The nanobody covers a surface of the Bacillales head decoration protein that runs from a loop early in the chain, across strands bearing two arginines, to neighbouring helical residues. Charged groups lie here alongside hydrophobic ones. All structures are modelled, so every effect on binding should be read as a prediction rather than a measurement.

Target sequence: MPIYTPKTSRTDFKGGKNILASEHFTFIEGGATLDAAKIGSGYVPVGQAIAQDATTGKWTKFVAADIATYADFGILNVDWNCDGVNDGIAGEVITRGSVYDAKLVDVTPEFKEKTTEIRYVKEIV

Starting nanobody: QVQLQESGGGLVQPGSSLRLSCAASGFTSDDYEWHWVRQAPGKGPEWVSIILSKDDDTNYATSVKGRFSISRDNPSKTLYLQMNSLRPEDSAVYYCARLTYLPPDSDGSRGLKYYRGQGTQVTVSS

Modelled complex:
Amino acid sequence: MPIYTPKTSRTDFKGGKNILASEHFTFIEGGATLDAAKIGSGYVPVGQAIAQDATTGKWTKFVAADIATYADFGILNVDWNCDGVNDGIAGEVITRGSVYDAKLVDVTPEFKEKTTEIRYVKEIV
Amino acid sequence: QVQLQESGGGLVQPGSSLRLSCAASGFTSDDYEWHWVRQAPGKGPEWVSIILSKDDDTNYATSVKGRFSISRDNPSKTLYLQMNSLRPEDSAVYYCARLTYLPPDSDGSRGLKYYRGQGTQVTVSS
Repeated sequence: MPIYTPKTSRTDFKGGKNILASEHFTFIEGGATLDAAKIGSGYVPVGQAIAQDATTGKWTKFVAADIATYADFGILNVDWNCDGVNDGIAGEVITRGSVYDAKLVDVTPEFKEKTTEIRYVKEIV
Repeated sequence: QVQLQESGGGLVQPGSSLRLSCAASGFTSDDYEWHWVRQAPGKGPEWVSIILSKDDDTNYATSVKGRFSISRDNPSKTLYLQMNSLRPEDSAVYYCARLTYLPPDSDGSRGLKYYRGQGTQVTVSS
């Protein structure tokens, strides 16, 4: 077992699950505007695969069927209670680093092909 | 057989500098993370710093930022930790550790292999 863990040394907040498998990672520059209307009312968890719509520049949940419409990809590292109306701004969107694959949501092989700077790691119990 | 061996520890006064080395042998993969981790008596282990095998990107624990610098020399297969402005709370056994990424399996996920050296003692006291 590694004698260090990212959950106590790398986060500015104490909510949600810890998906990071390494102390080296990069968050998106400038933050991501989350498209509340497209995402809809509901809970969006840490580990959710998200993608940027190429036309609007806003981020939504990744859907493999829509992959041709996306300009960028990342993994959400904050929990968000979306009201379906008011867009959110997330600063903690992982674009590079290592994440525990088993803790992620909607991360498909197609998403992994688009995120070559992210390593998907088997959880070591 | 893989091996990590730390050296360069010792007894120093507060405010001093010290450079730790970690020699790696037997590793065949170029896809890994190299870390320094320390453990003081009676305390749990504390992560100190990381350097990637690619890009030379680094990161540091908040407690050492600005004072410690991690680097590596690829020809000699050696990792370094330059420790400046040492404080009594930096006293610990320092371990070099390596997380080696296995090739992705069919679902695109990777296994990890963890390796750690025997450690080198750093003692900062007046």

Numbering is sequential along each chain and follows no antibody scheme. Each mutant is made from, and compared with, the current lead, initially the starting nanobody.

## Mutant 1: position 50

I to N at position 50, in CDR2, leaves predicted binding about the same. Isoleucine rests against target E23 and H24, whereas asparagine hydrogen-bonds to both and still lies against H24. This polar loop seems to accept either kind of contact. The current lead keeps I50.

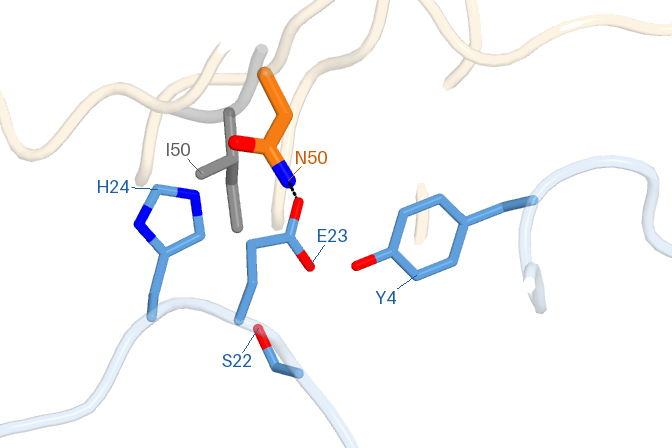
I to N at position 50, with the old side chain gray, the new one orange, and target Y4, S22, E23 and H24 blue. Here and below, any dashes link polar atoms that lie close in one sampled model; some don't hold up in repeat predictions, and the text doesn't count them.

## Mutant 2: positions 59 and 108

N to V at position 59 in CDR2, with G to F at position 108 in CDR3, gives a poorer predicted binder. Valine cannot make the hydrogen bond from N59 to the backbone of target E23, and phenylalanine adds bulk where glycine grazes target K112 and Y120. The mutant cannot be placed reliably, and either change could be responsible.

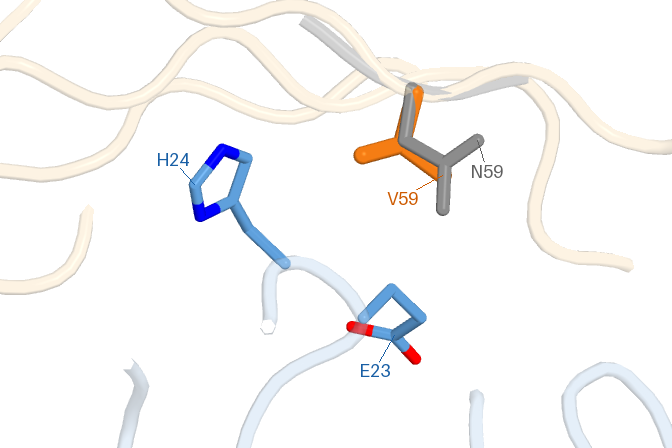
N to V at position 59, overlaid on the earlier pose beside target E23 and H24.

## Mutant 3: positions 55 and 112

With D to G at position 55 in CDR2 and L to G at position 112 in CDR3, the modelled interface deteriorates. In the current lead, D55 forms a salt bridge with target R96, and L112 lies against target V121 and I124. Glycines remove both side chains and may loosen the loops, but no dependable pose emerges and their effects cannot be separated.

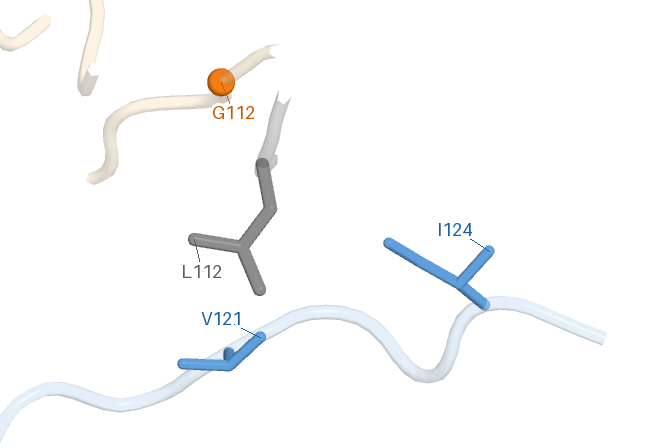
L to G at position 112, overlaid on the earlier pose beside target V121 and I124.

## Mutant 4: position 109

S to R at position 109, in CDR3, makes a poorer predicted binder. Serine sits against target D101 and Y120. Arginine could in principle pair with that aspartate, yet the mutant has no well-defined pose, suggesting too little room for a long side chain.

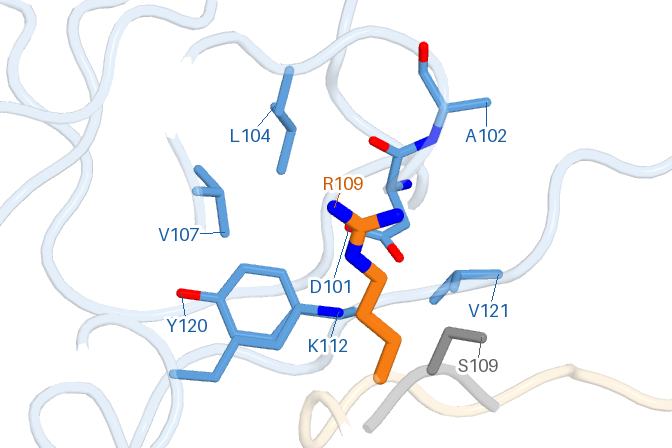
S to R at position 109, overlaid on the earlier pose near target D101, K112 and Y120.

## Mutant 5: position 109

After S to F at position 109, the modelled interface deteriorates. A rigid ring replaces the small serine beside target D101 and Y120, and the nanobody's placement becomes uncertain. Since arginine and phenylalanine differ so much in chemistry, their shared bulk is the likely problem.

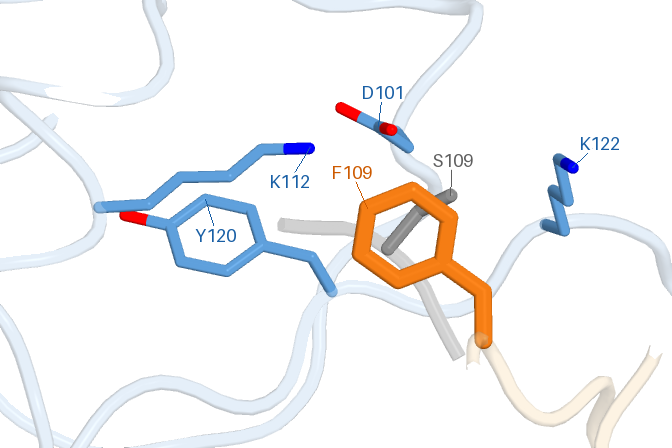
S to F at position 109, with target D101, K112, Y120 and K122.

## Mutant 6: position 52

L to D at position 52, in CDR2, yields a better predicted binder. Aspartate retains leucine's contact with target H24 and adds a salt bridge to target R119. The pose shifts, and binder E33 also pairs with R119. A carboxylate plausibly suits this arginine-bearing surface better than a hydrocarbon does. This mutant becomes the current lead.

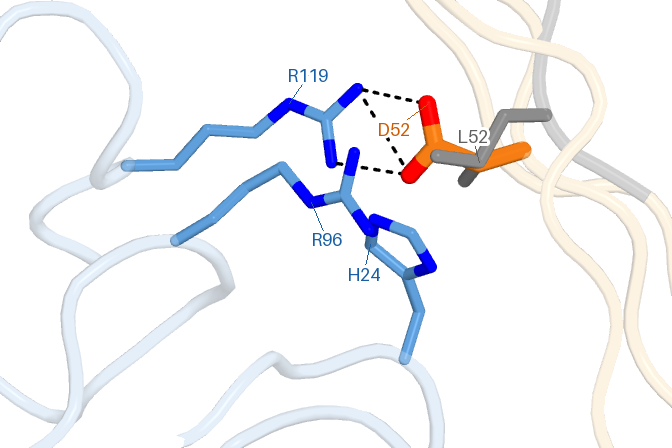
L to D at position 52, with target H24, R96 and R119.

## Mutant 7: positions 109 and 114

Combining S to A at position 109 with Y to F at position 114, both in CDR3, leaves predicted binding essentially unchanged. In a shifted pose, alanine keeps serine's contact with target D101 and also meets target K122. Tyrosine only brushes target P2 and Y4, and phenylalanine finds no consistent partner. These conservative changes appear tolerated, but neither is kept.

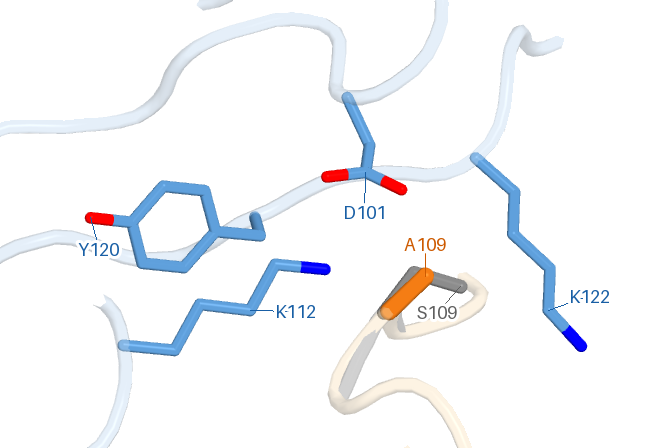
S to A at position 109, with target D101, K112, Y120 and K122.

## Mutant 8: position 114

Y to A at position 114 produces a comparable predicted binder. The pose shifts and the faint contacts with target P2 and Y4 disappear, suggesting that the ring contributes little. The current lead retains Y114.

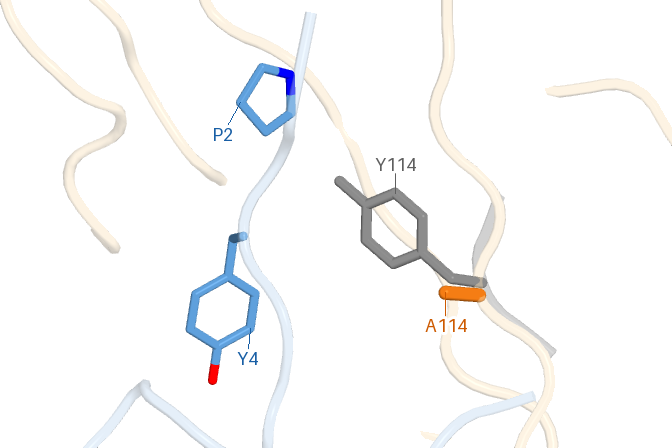
Y to A at position 114, with target P2 and Y4.

## Mutant 9: positions 99 and 101

L to F at position 99 and Y to W at position 101, both in CDR3, give a far poorer predicted binder. L99 has no regular target partner, while Y101 hydrogen-bonds to target S98 and nestles against it, R119 and V121. No reliable pose results. Losing the tyrosine hydroxyl or enlarging either side chain could explain the decline.

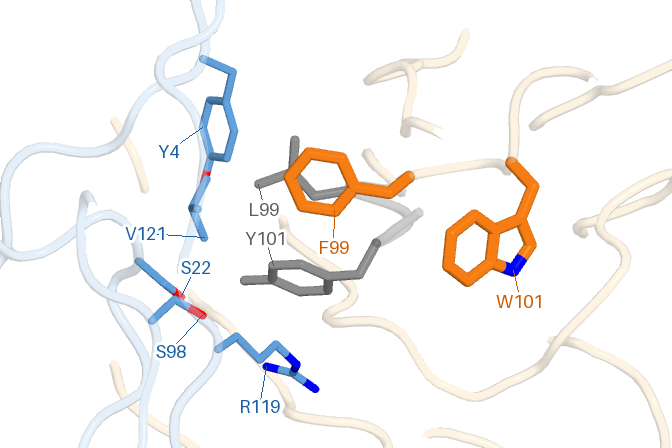
L to F at position 99 and Y to W at position 101, overlaid on the earlier pose near target S98, R119 and V121.

## Mutant 10: position 108

With G to W at position 108, the modelled interface deteriorates sharply. Glycine lies just within reach of target K112 and Y120, and the tryptophan mutant cannot be positioned with confidence. The loop may lack space for a ring, or may need a backbone conformation that favors glycine.

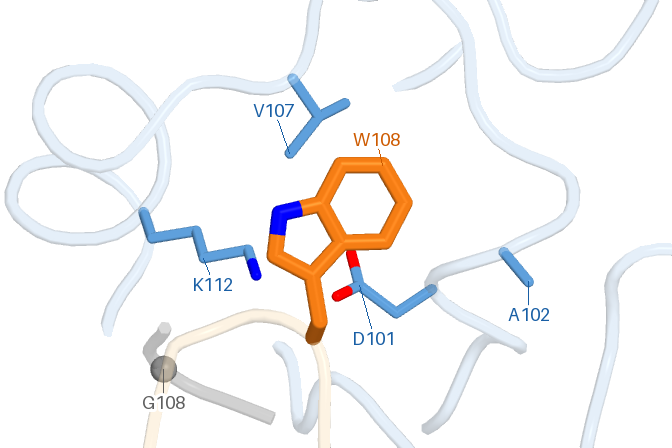
G to W at position 108, overlaid on the earlier pose near target D101, A102, V107 and K112.

## Mutant 11: position 111

G to T at position 111, in CDR3, improves the modelled interface. Glycine scarcely reaches target K122, whereas threonine, in a shifted pose, rests on target E123 and V125. Binder L112 gains backbone hydrogen bonds with both, and binder K113 meets V125. Threonine favors extended conformations, which may help CDR3 pair with this target strand. The change joins D52 in the current lead.

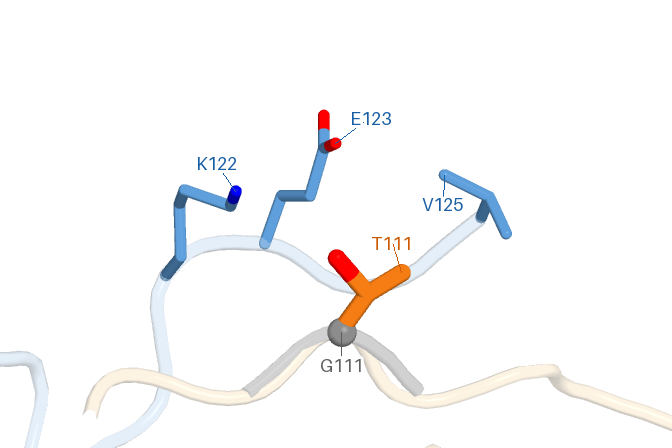
G to T at position 111, with target K122, E123 and V125.

## Mutant 12: position 108

G to L at position 108 makes a much poorer predicted binder. Glycine still skims target K112 and Y120, while leucine leaves the pose unresolved. The difficulty thus extends beyond aromatic rings, consistent with limited space or a backbone that needs glycine.

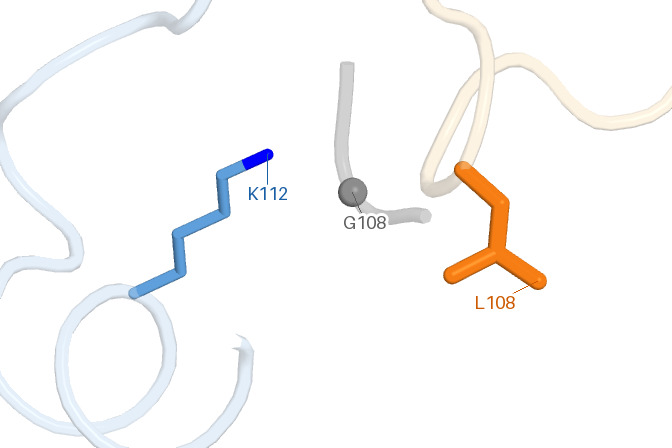
G to L at position 108, overlaid on the earlier pose beside target K112.

## Mutant 13: position 112

On changing L to A at position 112, the modelled interface improves. Alanine gives up leucine's contacts with target V121 and I124 but preserves the backbone hydrogen bonds to target E123 and V125. Binder L99 now reaches target I124. A methyl group may let the surfaces settle together without the flexibility of glycine, tried in mutant 3 alongside another change. A112 is carried forward.

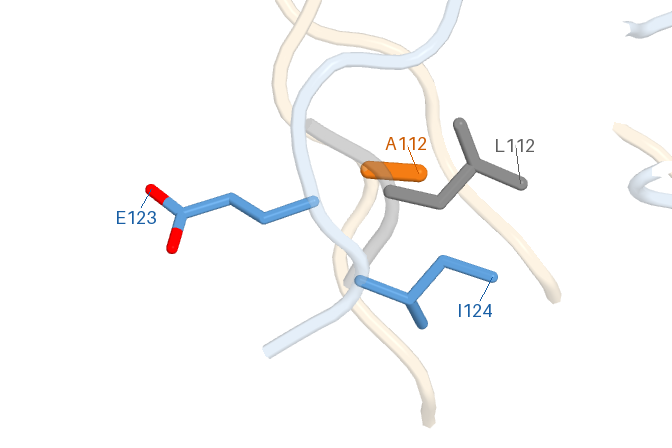
L to A at position 112 near target E123 and I124, with the old binder overlaid on the new pose.

## Mutant 14: position 114

Y to L at position 114 has no appreciable effect on predicted binding. Both residues touch target I3 and share a backbone hydrogen bond with target V125. As with phenylalanine and alanine, side-chain identity seems to matter little, and Y114 stays.

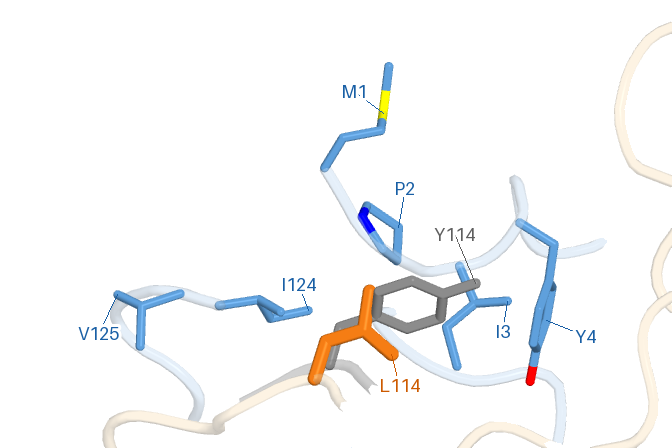
Y to L at position 114, with target residues including I3 and V125.

## Mutant 15: positions 57 and 107

D to G at position 57 in CDR2, together with D to Y at position 107 in CDR3, gives a better predicted binder. Glycine forfeits a hydrogen bond to target H24 and a salt bridge to target R96. Tyrosine keeps the backbone hydrogen bond to target K112 while removing a negative charge near target D101.

Elsewhere, binder S109 now hydrogen-bonds to D101, binder K54 leans on target R119, and binder D55 gains a hydrogen bond to H24 as binder D52 loses one. Relief of charge repulsion is a plausible contributor, but neither change is tested alone. Both enter the current lead.

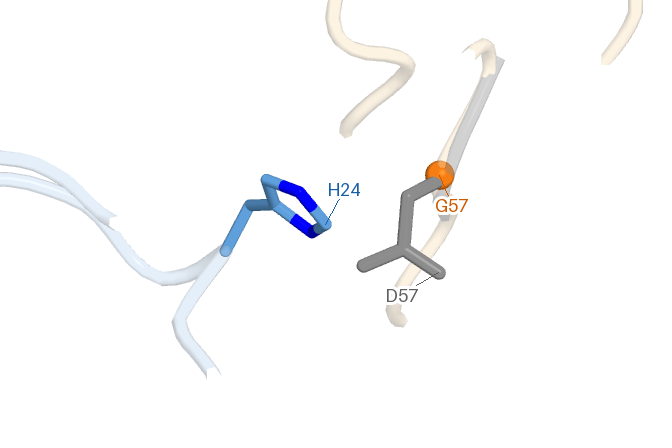
D to G at position 57 near target H24, with the old binder overlaid on the new pose.

## Mutant 16: position 109

S to K at position 109 causes the modelled interface to deteriorate severely. Serine hydrogen-bonds to target D101 and K112 and touches target K122; with lysine, no trustworthy pose is found. Bulk again seems the likeliest cause, perhaps compounded by repulsion from the target's lysines. S109 is retained.

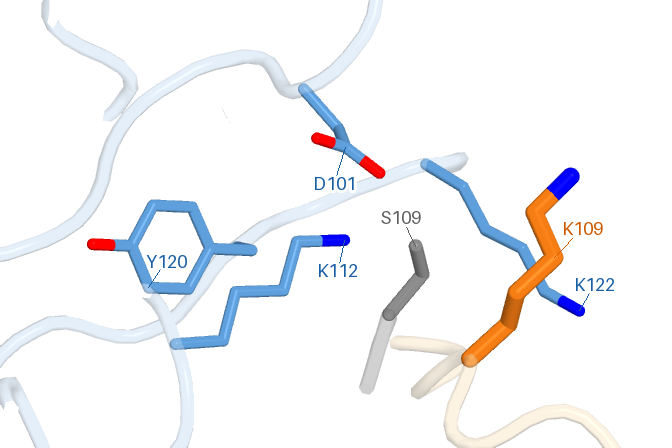
S to K at position 109, overlaid on the earlier pose near target D101, K112, Y120 and K122.

## What the predictions favor

The best design in the series is mutant 15, a far better predicted binder than the starting nanobody, with a confidently modelled interface. It differs from the start in carrying D52, G57, Y107, T111 and A112.

Final nanobody: QVQLQESGGGLVQPGSSLRLSCAASGFTSDDYEWHWVRQAPGKGPEWVSIIDSKDDGTNYATSVKGRFSISRDNPSKTLYLQMNSLRPEDSAVYYCARLTYLPPDSYGSRTAKYYRGQGTQVTVSS

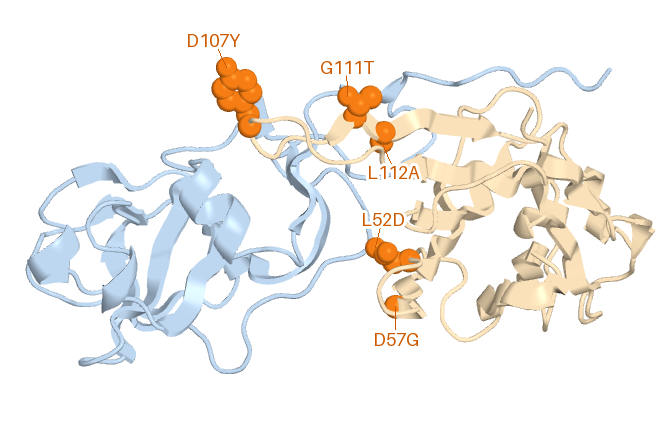
The whole final complex, with the target pale blue, the binder pale orange and side chains that differ from the start as orange spheres.

The predictions favor acidic side chains facing the target's arginines: binder D31, E33 and D52 around R119, and binder D55 at R96. Binder W47, I50 and N59 cover the target loop at E23 and H24, while binder Y101 hydrogen-bonds to target S98 and binder D105 pairs with target K122.

Along the target's C-terminal stretch, the models favor backbone pairing through binder positions 110, 112 and 114, with threonine at 111 and a small alanine at 112. Position 114 accepts varied side chains, and position 50 accepts asparagine.

The predictions argue for glycine at binder position 108 and serine or alanine at 109, avoiding bulk at both. On the less direct evidence of paired changes, they also disfavor an acid at 107 beside target D101, enlarging 99 and 101 together, and placing glycine at both 55 and 112.